Researcher: The target is a winged helix DNA-binding domain-containing protein from Actinokineospora.

Target sequence: MTEDETRALRHAAEGAVLFHSGLWGVPMGFLWAGPDGGPAGRVPQWVAEALTVLERRELVVFRVVLGTKDVAVRVTEAGLRVLGRMNTA

Starting nanobody, numbered sequentially along the chain: QVQLVESGGGLVQAGGSLRLSCAASGSISGLLGSGWYRQAPGKQRELVATIDKYGITDYADSVKGRFTISRDNAKNTVYLQMNSLKPEDTAVYYCRHVILGSRGLYEYWGQGTQVTVSS

Structure prediction before any mutation:
Amino acid sequence: MTEDETRALRHAAEGAVLFHSGLWGVPMGFLWAGPDGGPAGRVPQWVAEALTVLERRELVVFRVVLGTKDVAVRVTEAGLRVLGRMNTA
Amino acid sequence: QVQLVESGGGLVQAGGSLRLSCAASGSISGLLGSGWYRQAPGKQRELVATIDKYGITDYADSVKGRFTISRDNAKNTVYLQMNSLKPEDTAVYYCRHVILGSRGLYEYWGQGTQVTVSS
């Protein structure tokens, strides 16, 4: 994994990344979660590209859901194992 | 590039049925999910139904039991079966695909197809 992919996986594991469905005038995309868990701006492009790789490798998952609620990007069991190997250096 | 082409709209009497189709051009990889949305004059566009890449569906309360979303992966086509249509269902219906491509998230919308339900 690249450094950017590792950083993005850690952000997702901390609950810091949301997916927004793009209804009611707000464009679809990935957002940061603020201290209250609400949206705190769009992630930079390098995070979006890293999340693409992580999703393809099944290290993160998120769903397209109804309504305007943001959905957390979640780390899979495989993603947790990757983080565990990195944390036990 | 993906182009979405909607068909199946038209004029129908209340209580009737229509089946909308959304055909995707080209190969689709990275599809996360698809949905149908509608917009009536003077109203916000609203979600009608979704189907994710695992086949899990969800519906707006106003259409539950009357509308069914489905997908035919062999034809790259998503359908909306609309039964027991009401005048309140009159709107332009749009299909949407959400794709996770190499450069991040992409959404594609169809051109819209008019559904008009007369009383």

Modeller: All structures here are computed, and every effect on binding is a judgement from a modelled interface, not a measurement.

Researcher: What does Glu107 to Arg, in the binder's CDR3, do?

Modeller: It is predicted to be deleterious. The charge reverses, but neither version has a reliable placement on the target, so no contact explains why. The start remains the running best.

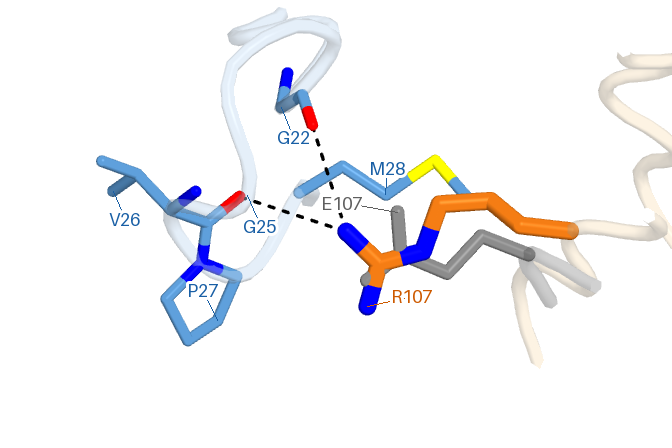
Glu107 to Arg near target Val26, Pro27 and Met28, with the old side chain gray, the new one orange and target residues blue. Only one of the repeated predictions is pictured each time, with dashes for its possible hydrogen bonds; the description keeps to bonds found in a majority of the models.

Researcher: And Leu105 to Lys, also in CDR3?

Modeller: That is predicted to be neutral and is not kept. The leucine has no established contacts to lose, and the lysine finds no consistent partner.

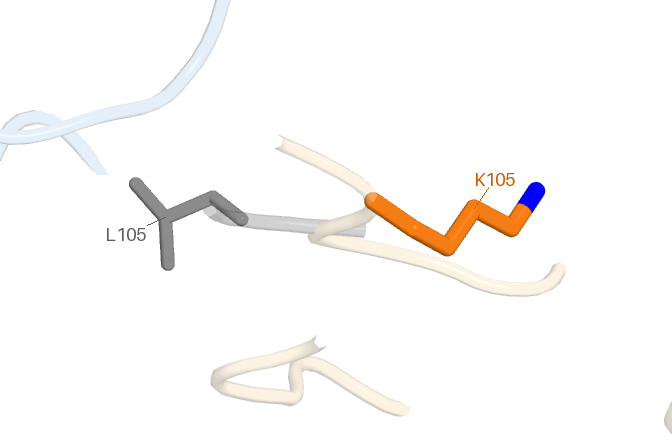
Leu105 to Lys, with the old binder laid onto the new pose and no target residue close enough to draw.

Researcher: What about Gly101 to Arg in the same loop?

Modeller: It is expected to make little difference. With or without the long, charged side chain, the binder's position is uncertain, so the start stays.

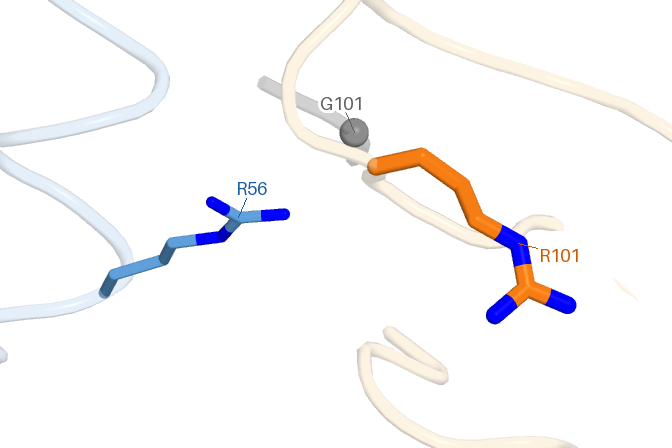
Gly101 to Arg, shown with target Arg56.

Researcher: Suppose Glu107 goes to Asp.

Modeller: That is expected to help greatly. The binder now adopts a well-defined pose, with Asp107 against Met28 in a target loop. Aspartate keeps the negative charge and is one carbon shorter, so it may fit better, though this contact hardly explains so large an effect. This mutant becomes the running best.

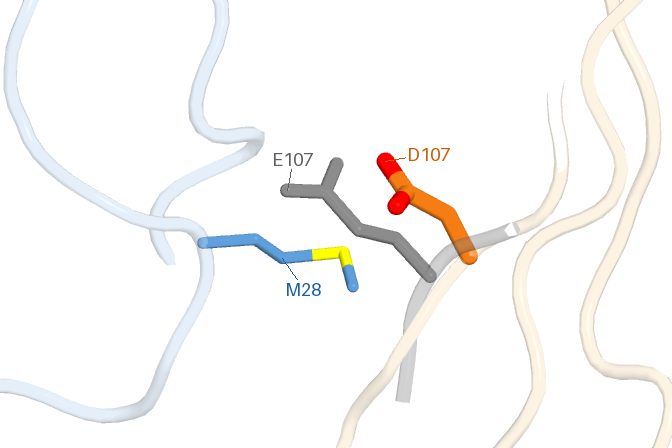
Glu107 to Asp beside target Met28.

Researcher: On that background, what about Leu32 to Ile in CDR1, with Val98 to Ile and Leu100 to Arg in CDR3?

Modeller: Together they are predicted to be neutral. Binder residue 32 keeps target Phe62 and trades Val64 for Glu55, while residue 98 keeps Met28 and loses Val64. Leu100 lies against target Phe30, Thr52 and Glu55. Arg100 keeps Thr52 and forms a salt bridge with Glu55, but leaves Phe30 and rests against the like-charged Arg56.

Elsewhere, binder Leu105 exchanges target Gly29 for Thr52 and Phe62, and binder Gly101 loses its backbone hydrogen bond to Thr52. Gains and losses may cancel, and the Asp107 mutant stays the running best.

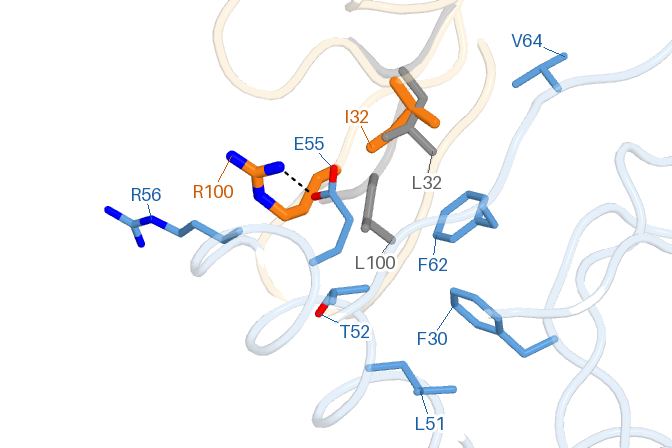
Leu100 to Arg and Leu32 to Ile, with target Phe30, Thr52, Glu55, Arg56, Phe62 and Val64.

Researcher: How do Arg96 to Lys, Leu105 to Pro and Tyr106 to Trp fare together in CDR3?

Modeller: They are expected to hurt, although the contacts say little about why. Lys96 preserves the hydrogen bond to the backbone of target Ser21, Pro105 still covers Phe19, Met28, Gly29 and Phe30, and Trp106 only grazes Met28, as the tyrosine does. Proline might strain the loop, but no change is isolated, and none is kept.

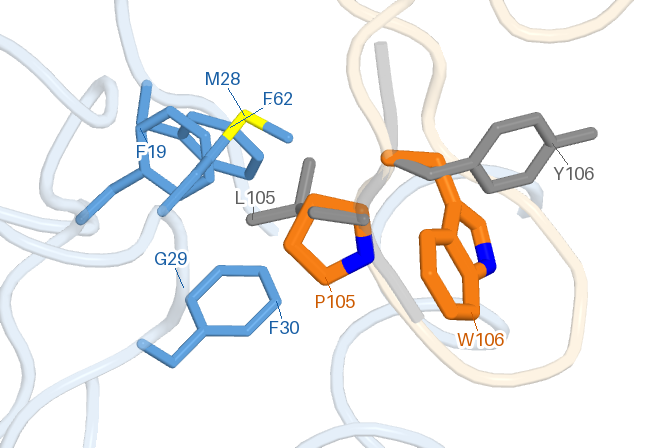
Leu105 to Pro and Tyr106 to Trp, with target Phe19, Met28, Gly29, Phe30 and Phe62.

Researcher: What about Thr50 to Phe in CDR2, with Arg96 to Ala and Leu105 to Phe?

Modeller: This mutant is predicted to be deleterious and is set aside. Binder residue 50 switches from target Leu66 to Val64, and Phe105 meets the same residues as the leucine. Ala96 cannot make the side-chain hydrogen bond to Ser21. Binder Asp107 also loses Met28, and Gly101 its bond to Thr52. These losses plausibly contribute, though the blame cannot be divided.

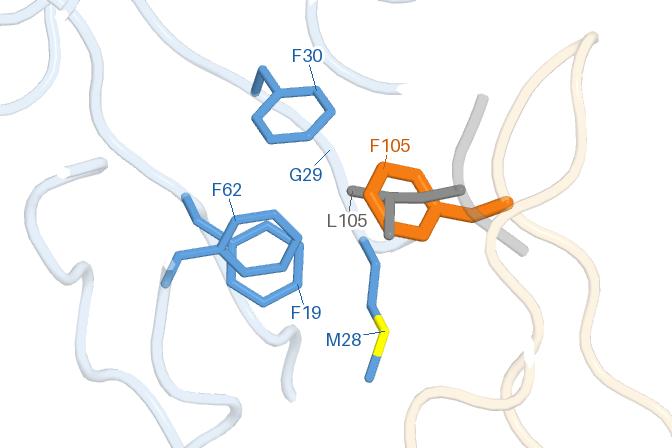
Leu105 to Phe, with target Phe19, Met28, Gly29, Phe30 and Phe62.

Researcher: And Ser34 to Met in CDR1, plus Val98 to Phe and Gly101 to Thr?

Modeller: The combination is expected to hurt badly, and the binder no longer settles into a reliable pose. In the running best, Ser34 has no regular partner, Val98 sits against target Met28 and Val64, and the Gly101 backbone bonds to Thr52. All three replacements are larger, so crowding is a possible cause. They are dropped.

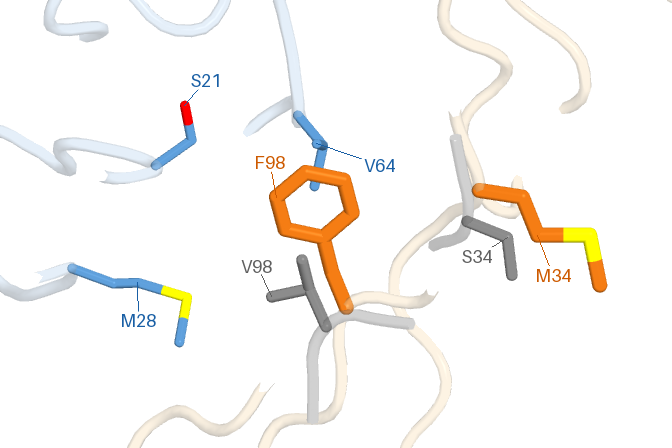
Val98 to Phe and Ser34 to Met, with target Ser21, Met28 and Val64.

Researcher: What does Ser102 to Gln in CDR3 do alone?

Modeller: It is predicted to be deleterious. The serine brushes Glu49 and Thr52 on a target helix, and the longer glutamine holds no lasting contact. So small a loss explains little, but serine stays.

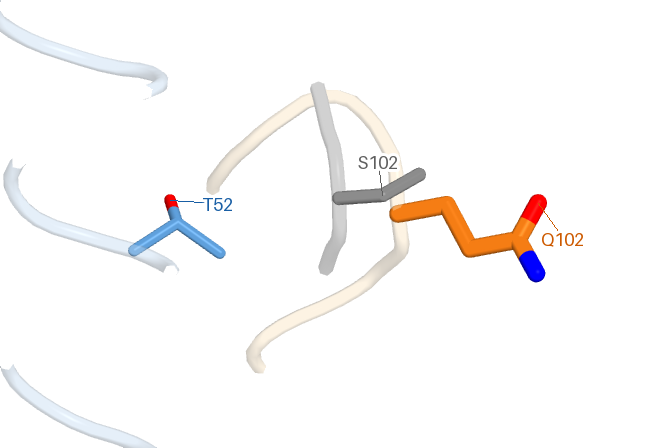
Ser102 to Gln near target Thr52.

Researcher: How about Asp58 to Ile in CDR2, with Gly101 to Ser and Ser102 to Tyr?

Modeller: These are expected to hurt, so the running best stands. Ile58 gives up the aspartate's faint contact with target Arg63, and removes a negative charge near it. Ser101 retains the backbone bond to Thr52, while Tyr102 only skims Glu49, Thr52 and Arg56. Both mutants that enlarge residue 102 fare worse, hinting that small suits it, though here the other changes could be responsible.

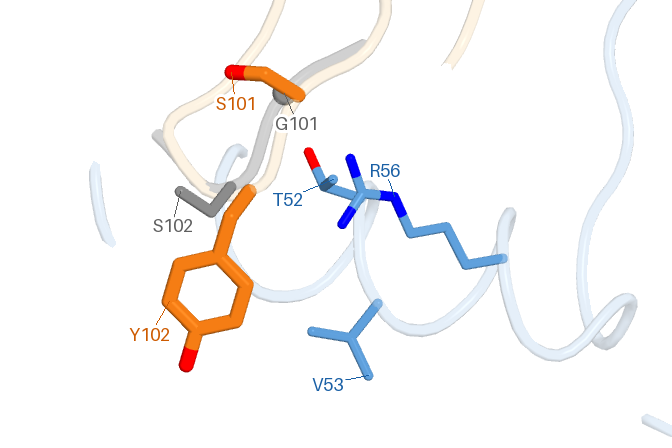
Ser102 to Tyr and Gly101 to Ser, with target Thr52, Val53 and Arg56.

Researcher: What happens with Gly33 to Gln in CDR1?

Modeller: It is predicted to be strongly deleterious. The glycine just reaches target Val64, and with glutamine the pose becomes uncertain. A full side chain may not fit in these surroundings, and the mutant is not kept.

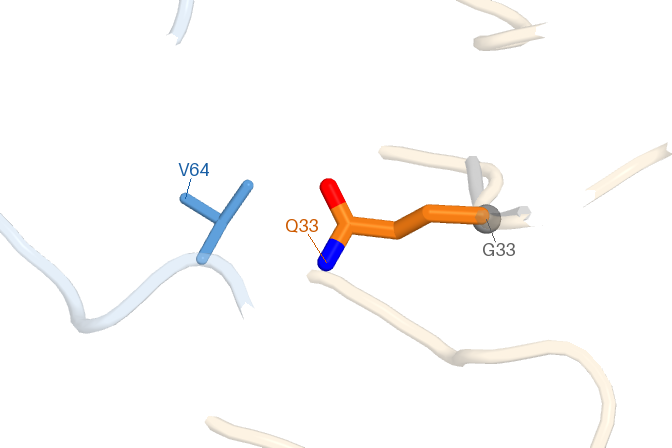
Gly33 to Gln beside target Val64.

Researcher: And Ile99 to Val in CDR3?

Modeller: The prediction is neutral. Neither side chain consistently meets the target, which probably explains why losing one carbon matters little. Isoleucine stays.

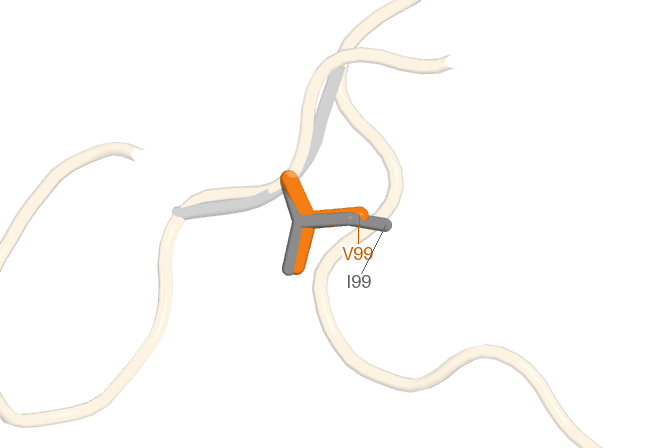
Ile99 to Val, with no target residue close enough to draw.

Researcher: What if Gly33 to Gln, Val98 to Ile and Leu100 to Arg come together?

Modeller: They are predicted to be strongly beneficial, and this mutant becomes the running best. Gln33 lies against target Arg63 and Val64 and hydrogen-bonds to the Val64 backbone. Ile98 keeps Met28 and releases Val64. Arg100 again gives up Phe30 and forms a salt bridge with Glu55, close to Thr52 and Arg56.

Elsewhere, binder Gln44 gains a hydrogen bond to target Trp24, Leu105 reaches Phe62, and Leu32 moves from Val64 to Glu55. Binder Gly101 loses its bond to Thr52, and Leu47 its contact with Gly67.

Gln33 alone is expected to hurt, and the other two changes are neutral alongside Ile32, so the benefit appears to depend on the combination. Perhaps the CDR3 changes shift the binder enough to make room for glutamine at Val64.

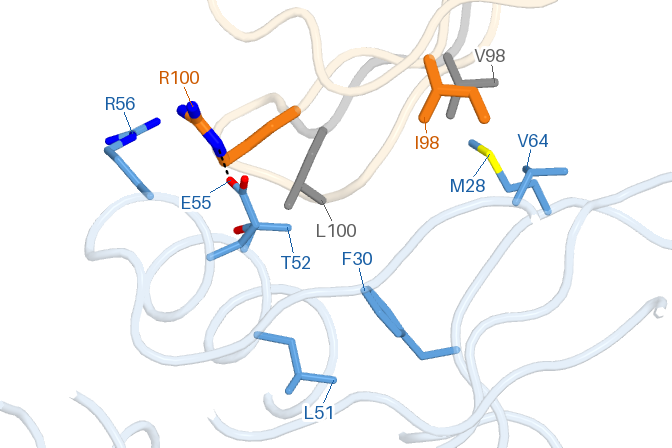
Leu100 to Arg and Val98 to Ile, with target Met28, Phe30, Thr52, Glu55, Arg56 and Val64.

Researcher: What does Leu105 to Lys do in this setting?

Modeller: It is expected to hurt severely and is dropped. Leu105 rests on target Phe19 and Phe30, both in strands, and on Phe62. With lysine, no dependable pose remains. Burying a charge among aromatic rings is probably costly, whereas the starting design, where this change is neutral, has no settled interface to disrupt.

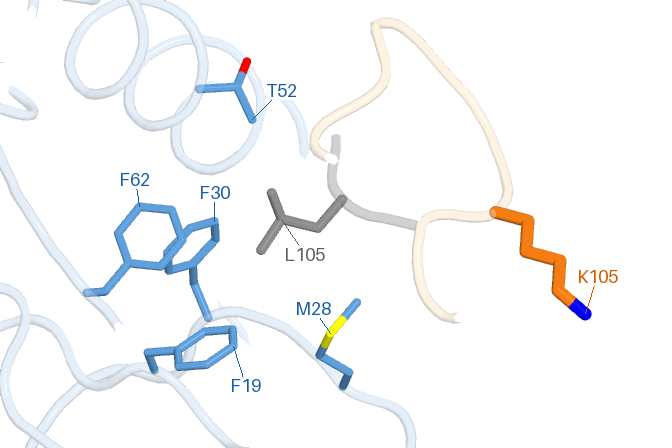
Leu105 to Lys, laid onto the earlier design's pose, with target Phe19, Met28, Phe30 and Phe62.

Researcher: And Asp107 to Lys?

Modeller: That is predicted to be highly deleterious. Asp107 contacts target Met28, while lysine leaves the binder's placement unresolved. Since aspartate also outperforms glutamate, and arginine fares worse than glutamate, the position seems to favor both shortness and negative charge. Asp107 stays.

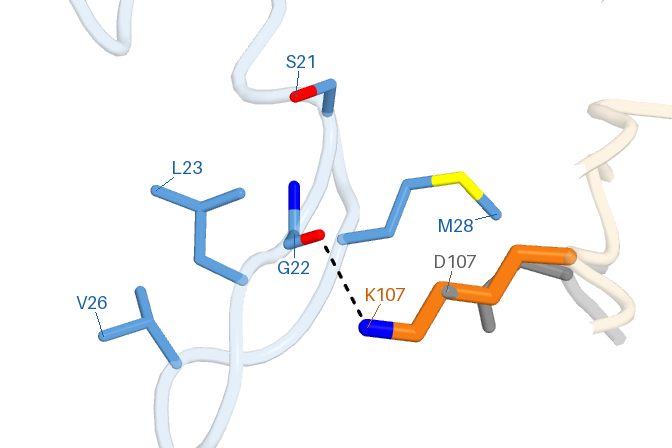
Asp107 to Lys, with target Ser21, Gly22, Leu23, Val26 and Met28.

Researcher: What about Tyr54 to Thr and Ile56 to Phe in CDR2, with Arg100 to Gln?

Modeller: The set is expected to hurt greatly and is not kept. Thr54 loses the tyrosine's light touch on target Glu58. Phe56 presses more closely on Arg63 than the isoleucine does, while binder Gln33 loses that contact. Gln100 still meets Thr52 and Arg56, and hydrogen-bonds to Glu55 and the Thr52 backbone, but the salt bridge is gone. That loss may outweigh relief from the repulsion with Arg56, though the CDR2 changes could also be responsible.

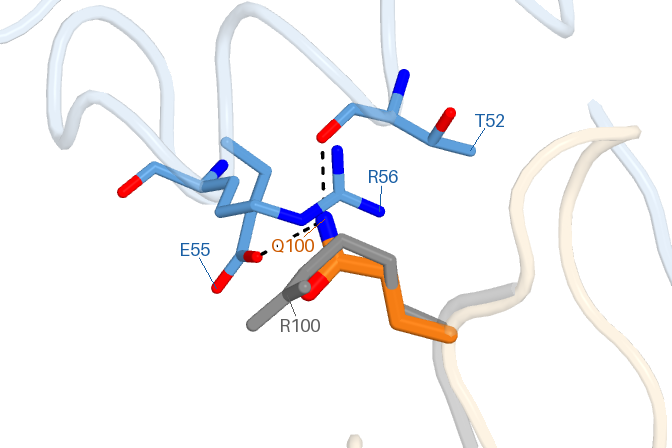
Arg100 to Gln, with target Thr52, Glu55 and Arg56.

Researcher: Which design is best overall?

Modeller: The one carrying Gly33 to Gln, Val98 to Ile, Leu100 to Arg and Glu107 to Asp. It has a well-defined modelled interface and is predicted to bind far better than the start.

Its sequence: QVQLVESGGGLVQAGGSLRLSCAASGSISGLLQSGWYRQAPGKQRELVATIDKYGITDYADSVKGRFTISRDNAKNTVYLQMNSLKPEDTAVYYCRHIIRGSRGLYDYWGQGTQVTVSS

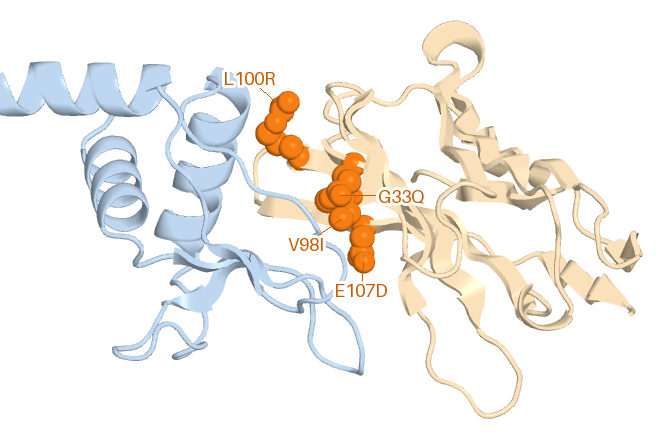
The whole final complex, with the target pale blue, the binder pale orange and the side chains that differ from the start as orange spheres.

Researcher: So what does this target want from a binder?

Modeller: The predictions favor a hydrophobic side chain at binder position 105, against target Phe19, Phe30 and Phe62, and a short acidic one at 107, beside Met28. They favor Gln33 bonding to the target's Val64 backbone when Ile98 and Arg100 accompany it.

Complementary charges line the modelled interface: binder Arg100 and Lys53 pair with target Glu55, Arg103 with Glu49, and Asp52 with Arg63. Binder Arg96 bonds to the Ser21 backbone, and framework residues Tyr37, Trp109, Gln44 and Leu47 cover target Leu23, Trp24 and Leu66. None of these is tested in isolation.

The predictions argue against lysine at 105 in the settled interface, positive charge at 107, Gln33 without its partners and, more tentatively, added bulk at 102.